Most of the target surface that this binder covers is helical: greasy side chains lie between lysines and a glutamate, so oily and charged patches sit close together. Beside the helices runs the edge of a strand, with a short loop leading into it, and there the exposed backbone offers polar partners of its own. A binder here has to bury carbon against the helices and also satisfy polar groups at the rim. The target is an archaeal toxin of the RelE/StbE family, the mRNA-cutting half of a toxin-antitoxin pair. Its sequence, which may be one domain of a longer protein, is: MSYTARLSKSFIKSVKVFPKDVKERIAESVKEILSNPYSGVQLVGGLKGFWKKRIGKYRIVYEIDEDNKLVLFLDVGLRSKIYSRMKR

The binder is a nanobody, a single antibody domain that reaches its target through loops called CDRs. The starting design is: QVQLVESGGGSVQAGGSLRLSCAASGNTSSIQMMGWFRQAPGKEREGVAALYILFGTAYYADSVKGRFTVSLDNAKNTVYLQMNSLKPEDTALYYCAAGDDIKDLSTIDAESFSYWGQGTQVTVSA

The two are predicted to dock like this:
């Protein structure tokens, strides 16, 4: 049983500005996450409850809604910037 | 609320090529996936190719990898299926499909798609 993705406005906006090759790598990571959301890494501290997956220098951040079999994709971007954007 | 219209089907000899088109109209802004399915007489419908609209990335059934290419024309809301090196076993009624949600396309399941065209026939003779 596979999961369904819910894409936040931030995630969509971030994806749209990436080059094609980066979009392709993000799409593969989304596919991997949908097949097994728990393969990522849980975040701690002020971001507890969120998950991440590495794509080179980029990170995808997401939440898992197990009851509804949903993965909520919250943002994607450079490691150095993505966590400060999410704390807002 | 979404209408899908296929075209480009026809008859070709084995080894030939065809290009199918699927034009989407209506409330297309919610569409996140588009794909192609096929059904030969007496067989179950099977996924052929699909893509995530946002990423422009495509996924294929193993039986067509390297021979078929799916692509998107965002300006025309049209998805294409370029079919090369056609074989008699590719003979089928081909359907365009679209979905509002992003789902895992590893197996291209029909249940993942909400909107369907009426189909276009592809016949490949030996």

Residues are numbered in order along each chain as shown, not by an antibody scheme. Every structure here is computed, and every effect comes from the interface score of a structure prediction model, so nothing below has been measured.

In the starting model, CDR2 lies over the target's helices. Binder L54 rests on target I12, V15 and K16, while F55 fills a greasy pocket made by F11, V15, I26 and A27. T57 sits against E24 and A27, and Y59 hydrogen-bonds to E28 and lies along K31. CDR3 covers the strand: D101 and K103 meet T4, and I102 reaches A5 and L7. Each mutant below is built on the working design, meaning the best one so far, and replaces it only if it is predicted to be better.

The first mutant carries D to N at position 104, T to S at position 107 and D to R at position 109, all in CDR3. Together they are predicted to be beneficial, and this becomes the working design. D104 only grazes the target's K31, L34 and S35, whereas N104 hydrogen-bonds to the backbone of K31 and to S35. Positions 107 and 109 touch nothing on the target before or after. The neutral amide probably suits this polar spot, though the substitutions are not tested apart.

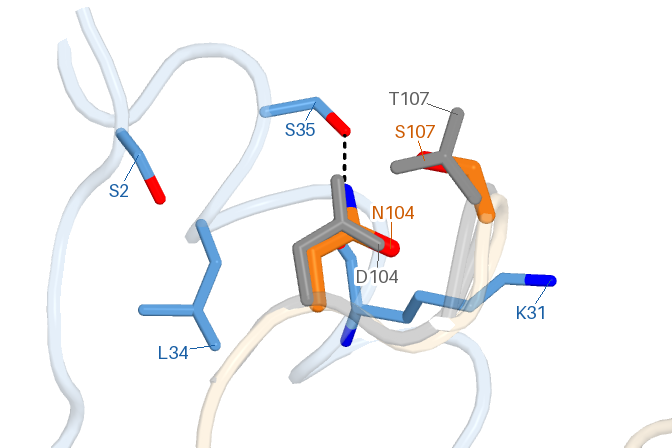
Close-up of D104N and T107S, with the old side chains gray, the new ones orange and target residues S2, K31, L34 and S35 blue. Each close-up shows one of several predicted models, with close polar atoms joined by dashes; the description keeps to bonds found in a majority of the models.

Next come Y to F at position 52 in CDR2, and D to E at position 100 and S to N at position 106 in CDR3. The combination is predicted to be deleterious, so the working design is kept. Y52 lightly brushes A27 and K31, while F52 turns to L7. E100 is as far from the target as D100 was, and N106 meets K31 as faintly as S106 did. Elsewhere N104 gains a hydrogen bond to S2 and L105 settles on K31 and L34, but Y59 loses its contacts with E28 and K31, and T57 leaves A27. With gains and losses mixed, the contacts don't show which substitution costs the most.

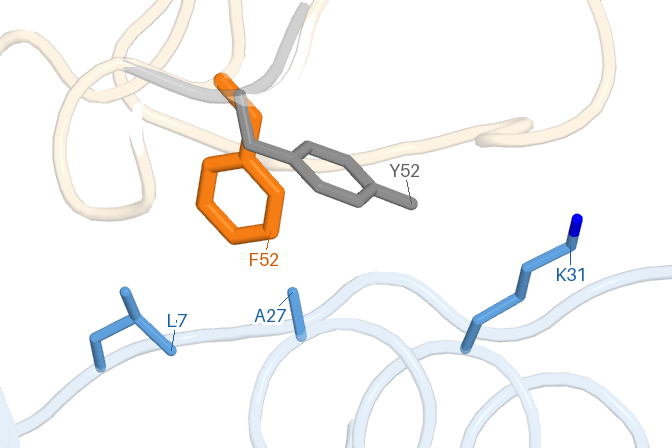
Close-up of Y52F, with target residues L7, A27 and K31.

Another mutant pairs M to V at position 33, in CDR1, with S to N at position 106. The modelled interaction gets much weaker, and the substitutions are dropped. M33 has no target contact, and neither does V33. N106 now lies against K31 and L105 reaches V30, yet T57 again leaves A27 and Y59 again lets go of E28 and K31. So large a drop is not fully explained by these contacts.

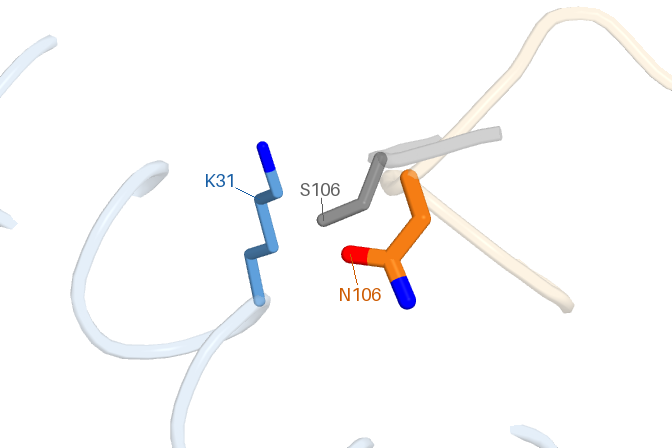
Close-up of S106N, with target residue K31.

Position 106 changes from S to N once more, this time with L to M at position 105. This mutant is predicted to be deleterious, and the working design stands. L105 hardly meets K31, whereas M105 spreads over V30, K31 and L34, and N106 makes only light contact with K31, L34 and S35. Against that, Y59 loses its hydrogen bond to E28, while D101 and K103 both lose their hold on T4. The loosened strand side may outweigh the better greasy contact on the helix.

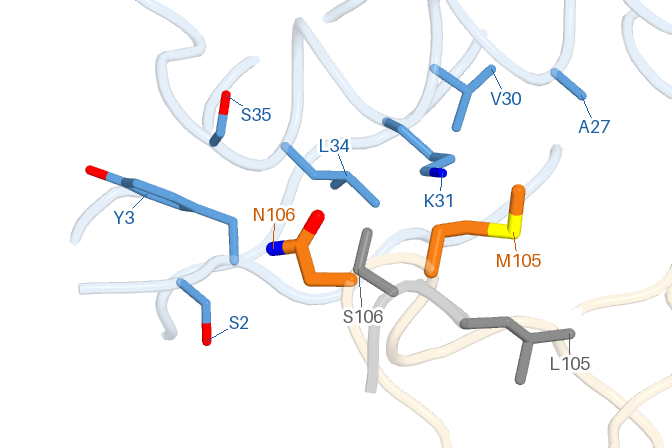
Close-up of L105M and S106N, the old binder laid onto the new pose, with target residues S2, Y3, A27, V30, K31, L34 and S35.

Here Y becomes F at position 59 and N becomes A at position 104. The pair is predicted to be strongly deleterious and is not carried forward. In the working design Y59 hydrogen-bonds to E28 and lies on K31, and N104 bonds to S35 and the backbone of K31. The model finds no placement of the mutant that can be trusted, so no new contacts can be read. Both substitutions remove polar groups that were in use, which may be the cost, but the share of each is unknown.

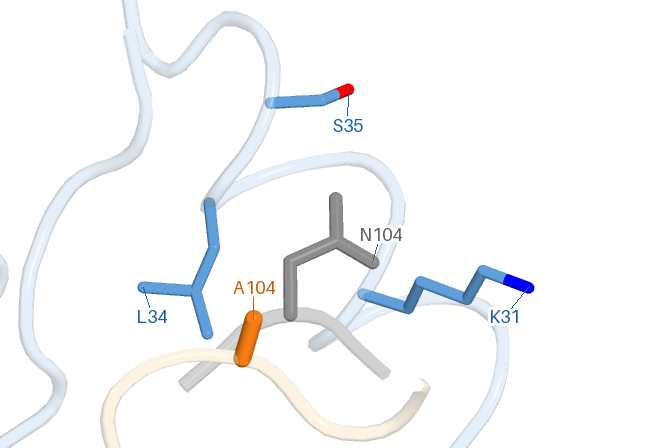
Close-up of N104A, with target residues K31, L34 and S35.

The following mutant has D to T at position 101 and S to F at position 106. Its modelled interaction is far weaker, so the working design is unchanged. D101 rests on T4 and forms a salt bridge with the target's R6; T101 only skims T4, and having no charge it cannot keep that bridge. F106 does lie on K31, and L105 gains V30, but L54 loses K16, T57 loses A27 and Y59 loses E28. The lost charge pair is a plausible part of the damage, not a proven one.

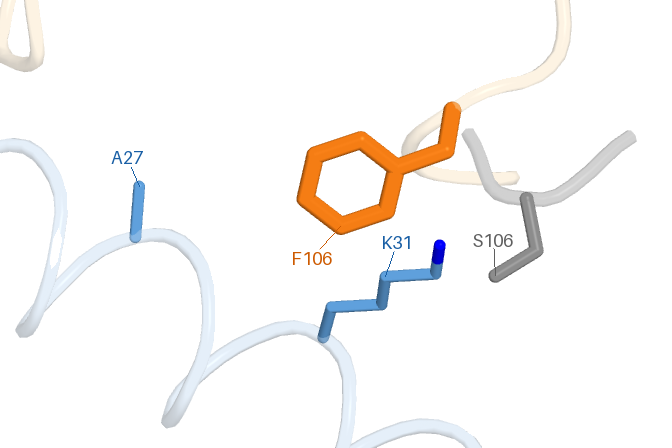
Close-up of S106F, with target residues A27 and K31.

Now S to N at position 106 is joined by S to Y at position 112, late in CDR3. This pair is predicted to be beneficial and becomes the working design. The binder shifts on the target. N106 hydrogen-bonds to S35 and to the backbone of K31 while lying against K31, and Y112, where S112 touched nothing, covers T4. N104 now bonds to the backbone of Y3, K103 pairs backbone to backbone with A5, and L105 reaches A27. Y59 loses E28 and K31, and T57 loses A27, so those contacts are evidently not essential to a better prediction. The asparagine did not help in its earlier combinations; the new pose may be what lets it bond fully, with the tyrosine's own share unresolved.

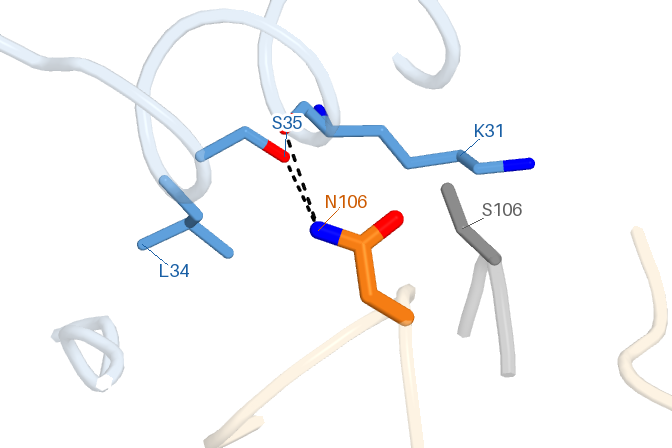
Close-up of S106N, with target residues K31, L34 and S35.

Two positions change in the next mutant: F to L at 55 and N to Y at 104. The result is predicted to be strongly deleterious, and neither substitution is kept. F55 fills the pocket of F11, V15, I26 and A27, and N104 holds the backbone of Y3. The mutant has no reliable modelled position, so its contacts stay unknown. Leucine is smaller than phenylalanine and has no ring, so it may fill the pocket less well, but the tyrosine could be equally to blame.

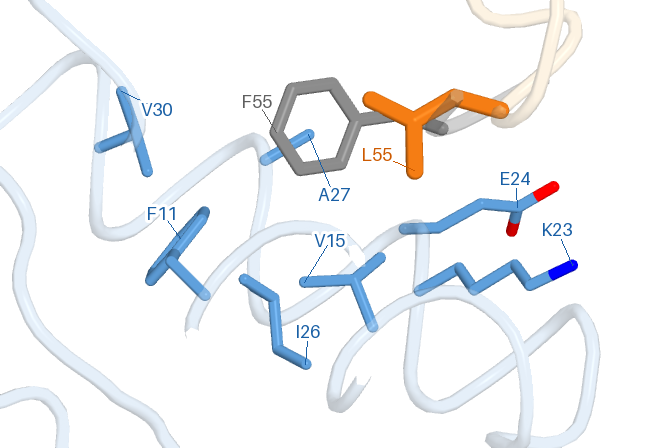
Close-up of F55L, the variant laid onto the earlier design's pose, with target residues F11, V15, K23, E24, I26, A27 and V30.

Position 58 in CDR2 goes from A to T, and position 105 again goes from L to M. The modelled interaction gets stronger, and this mutant becomes the working design. Neither A58 nor T58 touches the target. M105 covers the same A27, V30 and K31 as L105, and K103 gains contact with T4. Methionine's flexible, greasy chain plainly suits this patch, but since the listed contacts at 105 are unchanged, the source of the gain remains open.

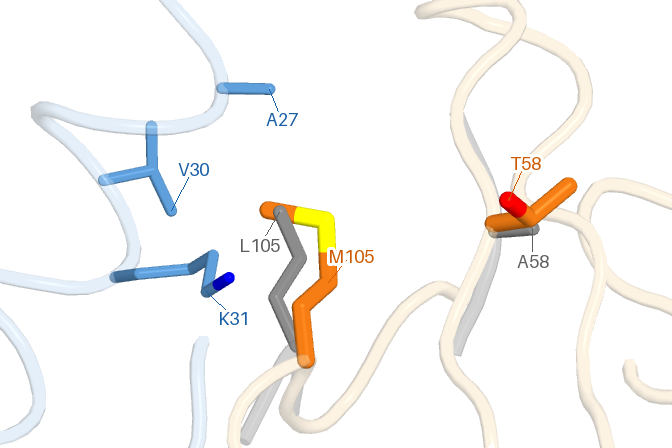
Close-up of L105M and A58T, with target residues A27, V30 and K31.

At position 106 N now becomes D, and at position 109 R becomes K. The mutant is predicted to be strongly deleterious; the working design remains. N106 bonds to S35 and the backbone of K31 and lies on K31, while D106 has a salt bridge with K31 instead. Position 109 is clear of the target either way. L54 gains F11 and I102 gains a backbone pairing with A5, but N104 loses the backbone of Y3. The new charge pair apparently doesn't repay the lost hydrogen bonds.

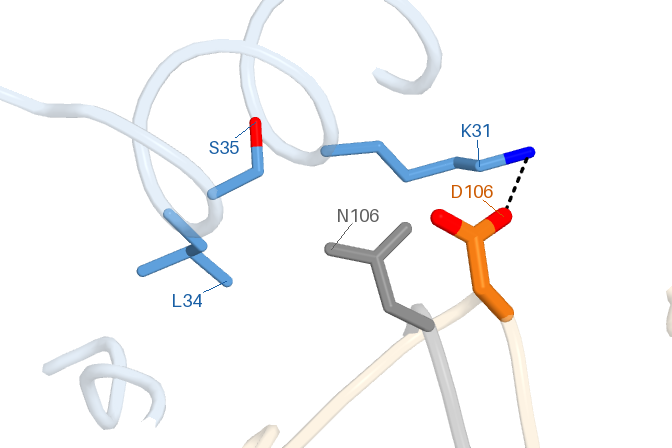
Close-up of N106D, with target residues K31, L34 and S35.

M to V at position 33 returns, accompanied by I to V at position 108 in CDR3. Predicted to be strongly deleterious, the pair is left behind. None of these side chains, old or new, contacts the target. Even so, M105 loses A27, and N106 loses both its bond to the K31 backbone and its packing on K31, while T57 regains A27. The harm is presumably indirect, passed through the shape of CDR3.

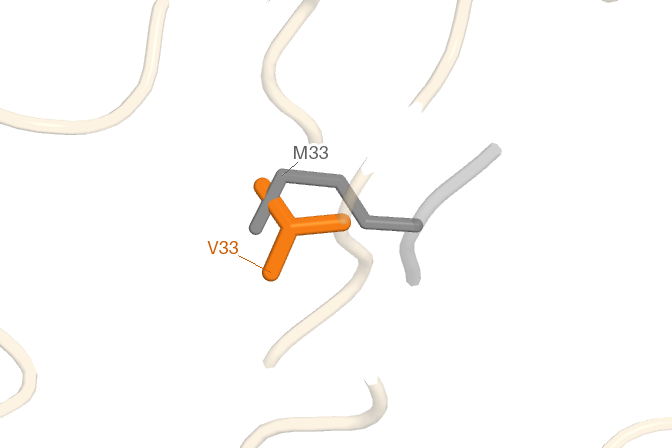
Close-up of M33V, with no target residue close enough to be drawn.

This mutant combines Y to F at position 52, G to A at position 99 and D to T at position 101. It is predicted to be neutral, and the working design stays in place. In the current pose none of these positions contacts the target, before or after. That includes D101, which no longer has the salt bridge it made earlier, so it probably has little left to lose.

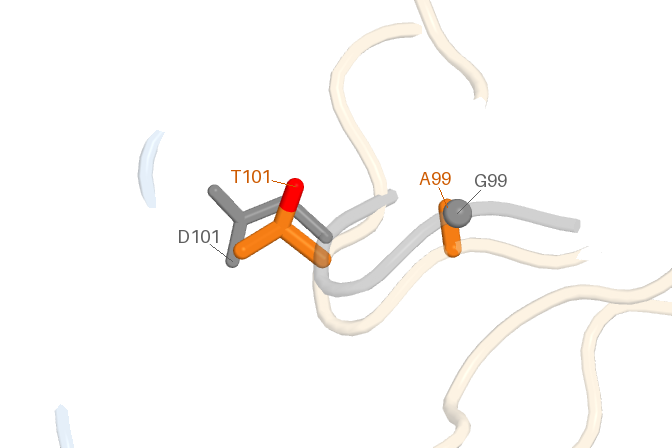
Close-up of D101T and G99A, with no target residue close enough to be drawn.

Position 33 changes from M to V yet again, now beside S to D at position 114, near the end of CDR3. The prediction is essentially level, and the working design is retained. Neither position touches the target in either form. In this background, then, V33 need not be harmful, which casts suspicion on V108 in the earlier pair without proving it.

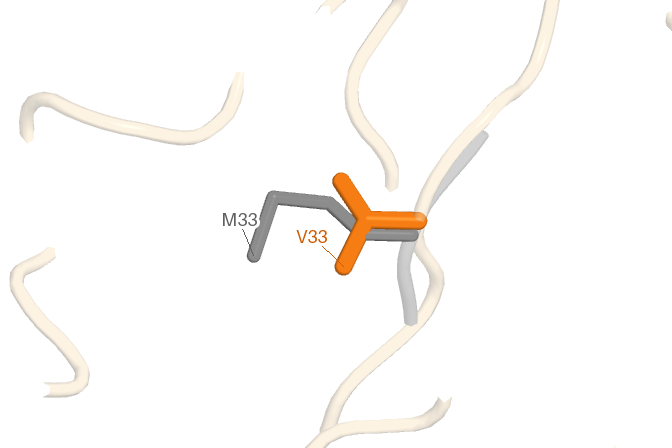
Close-up of M33V, with no target residue close enough to be drawn.

Three substitutions arrive together: M to A at position 33, T to S at position 57 and N to D at position 106. The modelled interaction becomes far weaker, and all three are discarded. Position 33 remains out of contact. T57 rests on E24, but the smaller S57 does not reach the target. D106 once more has a salt bridge with K31 in place of N106's hydrogen bonds and packing, and I102 gains a backbone pairing with A5. The loss at 106 is a likely contributor, since the same exchange accompanied a large drop before.

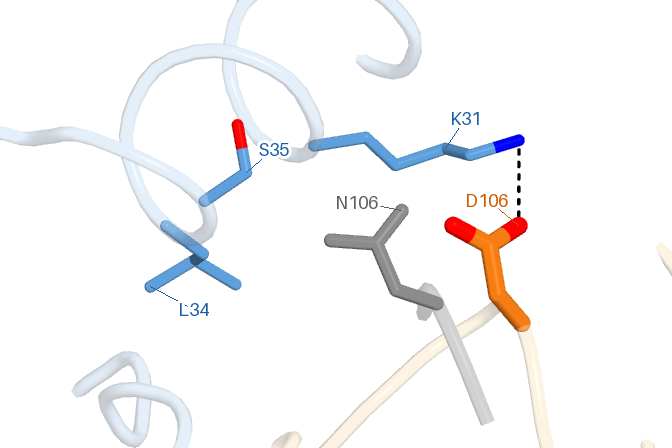
Close-up of N106D, with target residues K31, L34 and S35.

L to I at position 54 is tried with N to F at position 106. This mutant is predicted to be strongly deleterious and goes no further. L54 covers I12, V15 and K16; I54 keeps I12 and V15 but trades K16 for L7. F106 lies on V30 and K31, and M105 is left without A27 or K31. Phenylalanine's side chain has no polar group with which to replace asparagine's hydrogen bonds, a probable part of the cost.

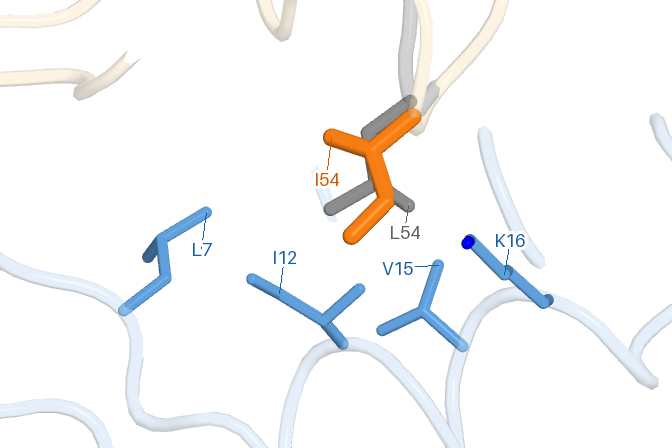
Close-up of L54I, with target residues L7, I12, V15 and K16.

On the strand side, K becomes D at position 103 and N becomes V at position 104. The outcome is a much weaker modelled interaction, and the working design holds. K103 rests on T4 and pairs backbone to backbone with A5, and N104 bonds to the backbone of Y3. No dependable position is found for the mutant. Valine cannot make the side-chain hydrogen bond that asparagine makes, which may matter, but the reversed charge at 103 is changed alongside it.

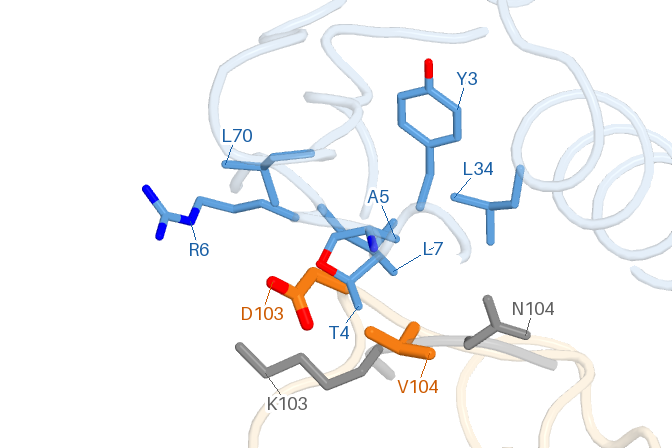
Close-up of K103D and N104V, the variant laid onto the earlier design's pose, with target residues Y3, T4, A5, R6, L7, L34 and L70.

Position 105 goes back from M to L while position 112 goes from Y to W. Together they are predicted to be deleterious, so M105 and Y112 stay. L105 covers the same A27, V30 and K31 as M105, and W112 sits more firmly on T4 than Y112, which only grazes S2 and T4. Yet N106 loses its hydrogen bonds to S35 and the K31 backbone. That loss is the likeliest cost; which substitution causes it is unclear.

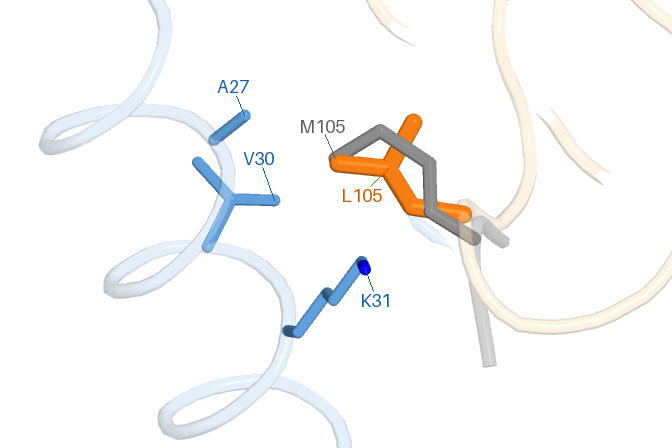
Close-up of M105L, with target residues A27, V30 and K31.

Y to F at position 52 appears with A to P at position 110 in CDR3. The pair is predicted to be neutral and is not adopted. Neither position contacts the target before or after. Y112 gains T4 while K103 loses it, an exchange that fits a level result.

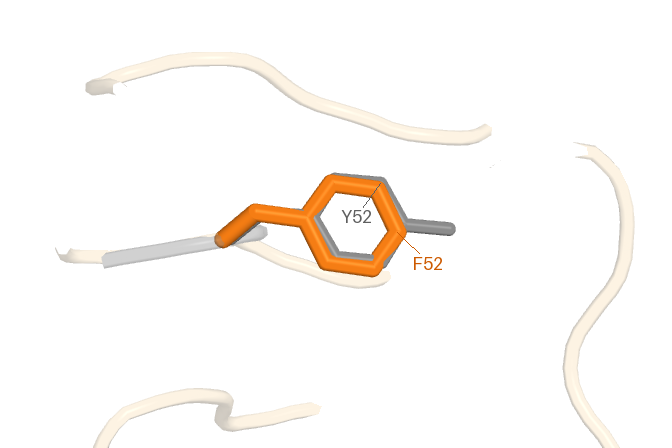
Close-up of Y52F, with no target residue close enough to be drawn.

The best design overall is therefore the mutant that brought in T58 and M105, on top of N104, S107, R109, N106 and Y112. It is predicted to be far better than the starting design, and its modelled interface is confident. Its sequence is: QVQLVESGGGSVQAGGSLRLSCAASGNTSSIQMMGWFRQAPGKEREGVAALYILFGTTYYADSVKGRFTVSLDNAKNTVYLQMNSLKPEDTALYYCAAGDDIKNMNSIRAEYFSYWGQGTQVTVSA

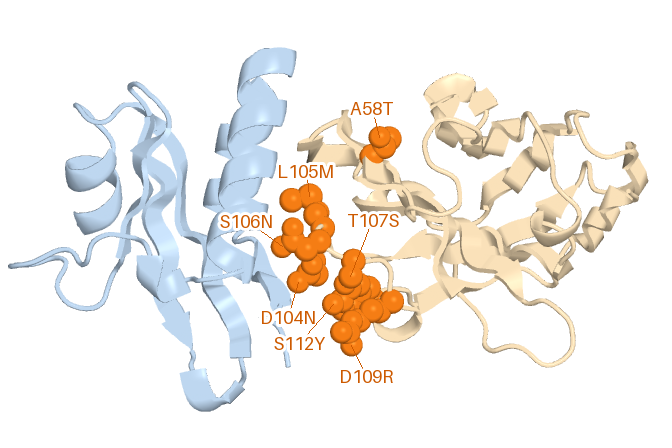
The whole final complex, target pale blue and binder pale orange, with the side chains that differ from the start as orange spheres.

What does this target want from a binder? On the helices, the predictions favor greasy CDR2 side chains: L54 over I12, V15 and K16, and an aromatic F55 in the pocket of F11, V15, I26 and A27. Replacing either went with a large predicted loss, though always beside a change at 104 or 106. T57 adds a smaller contact with E24.

In CDR3, position 105 wants a long greasy side chain over A27, V30 and K31. Methionine and leucine both reach it, and methionine has a modest, unisolated edge. Position 106 is the clearest lesson: asparagine both bonds to S35 and the K31 backbone and packs on K31. Aspartate and phenylalanine each came with large predicted losses in every combination tried, so a salt bridge or an aromatic contact with K31 is a poor substitute. Asparagine itself helped only in the mutant that also brought Y112, so its value seems to depend on the pose.

On the strand and its loop, I102 meets L7, K103 meets T4 and A5, and N104 bonds to the backbone of Y3. At 104 the predictions favor asparagine; alanine, tyrosine and valine all accompanied large losses, never alone. Reversing the charge at 103 is also best avoided, with the same doubt.

Finally, residues that never touch the target still deserve care. V33 was neutral in one pairing and part of large losses in others, and F52 was neutral twice after the binder shifted but part of a loss before. The predictions favor holding the polar contacts at 104 and 106 and the greasy ones at 54, 55 and 105, and testing distant changes one at a time.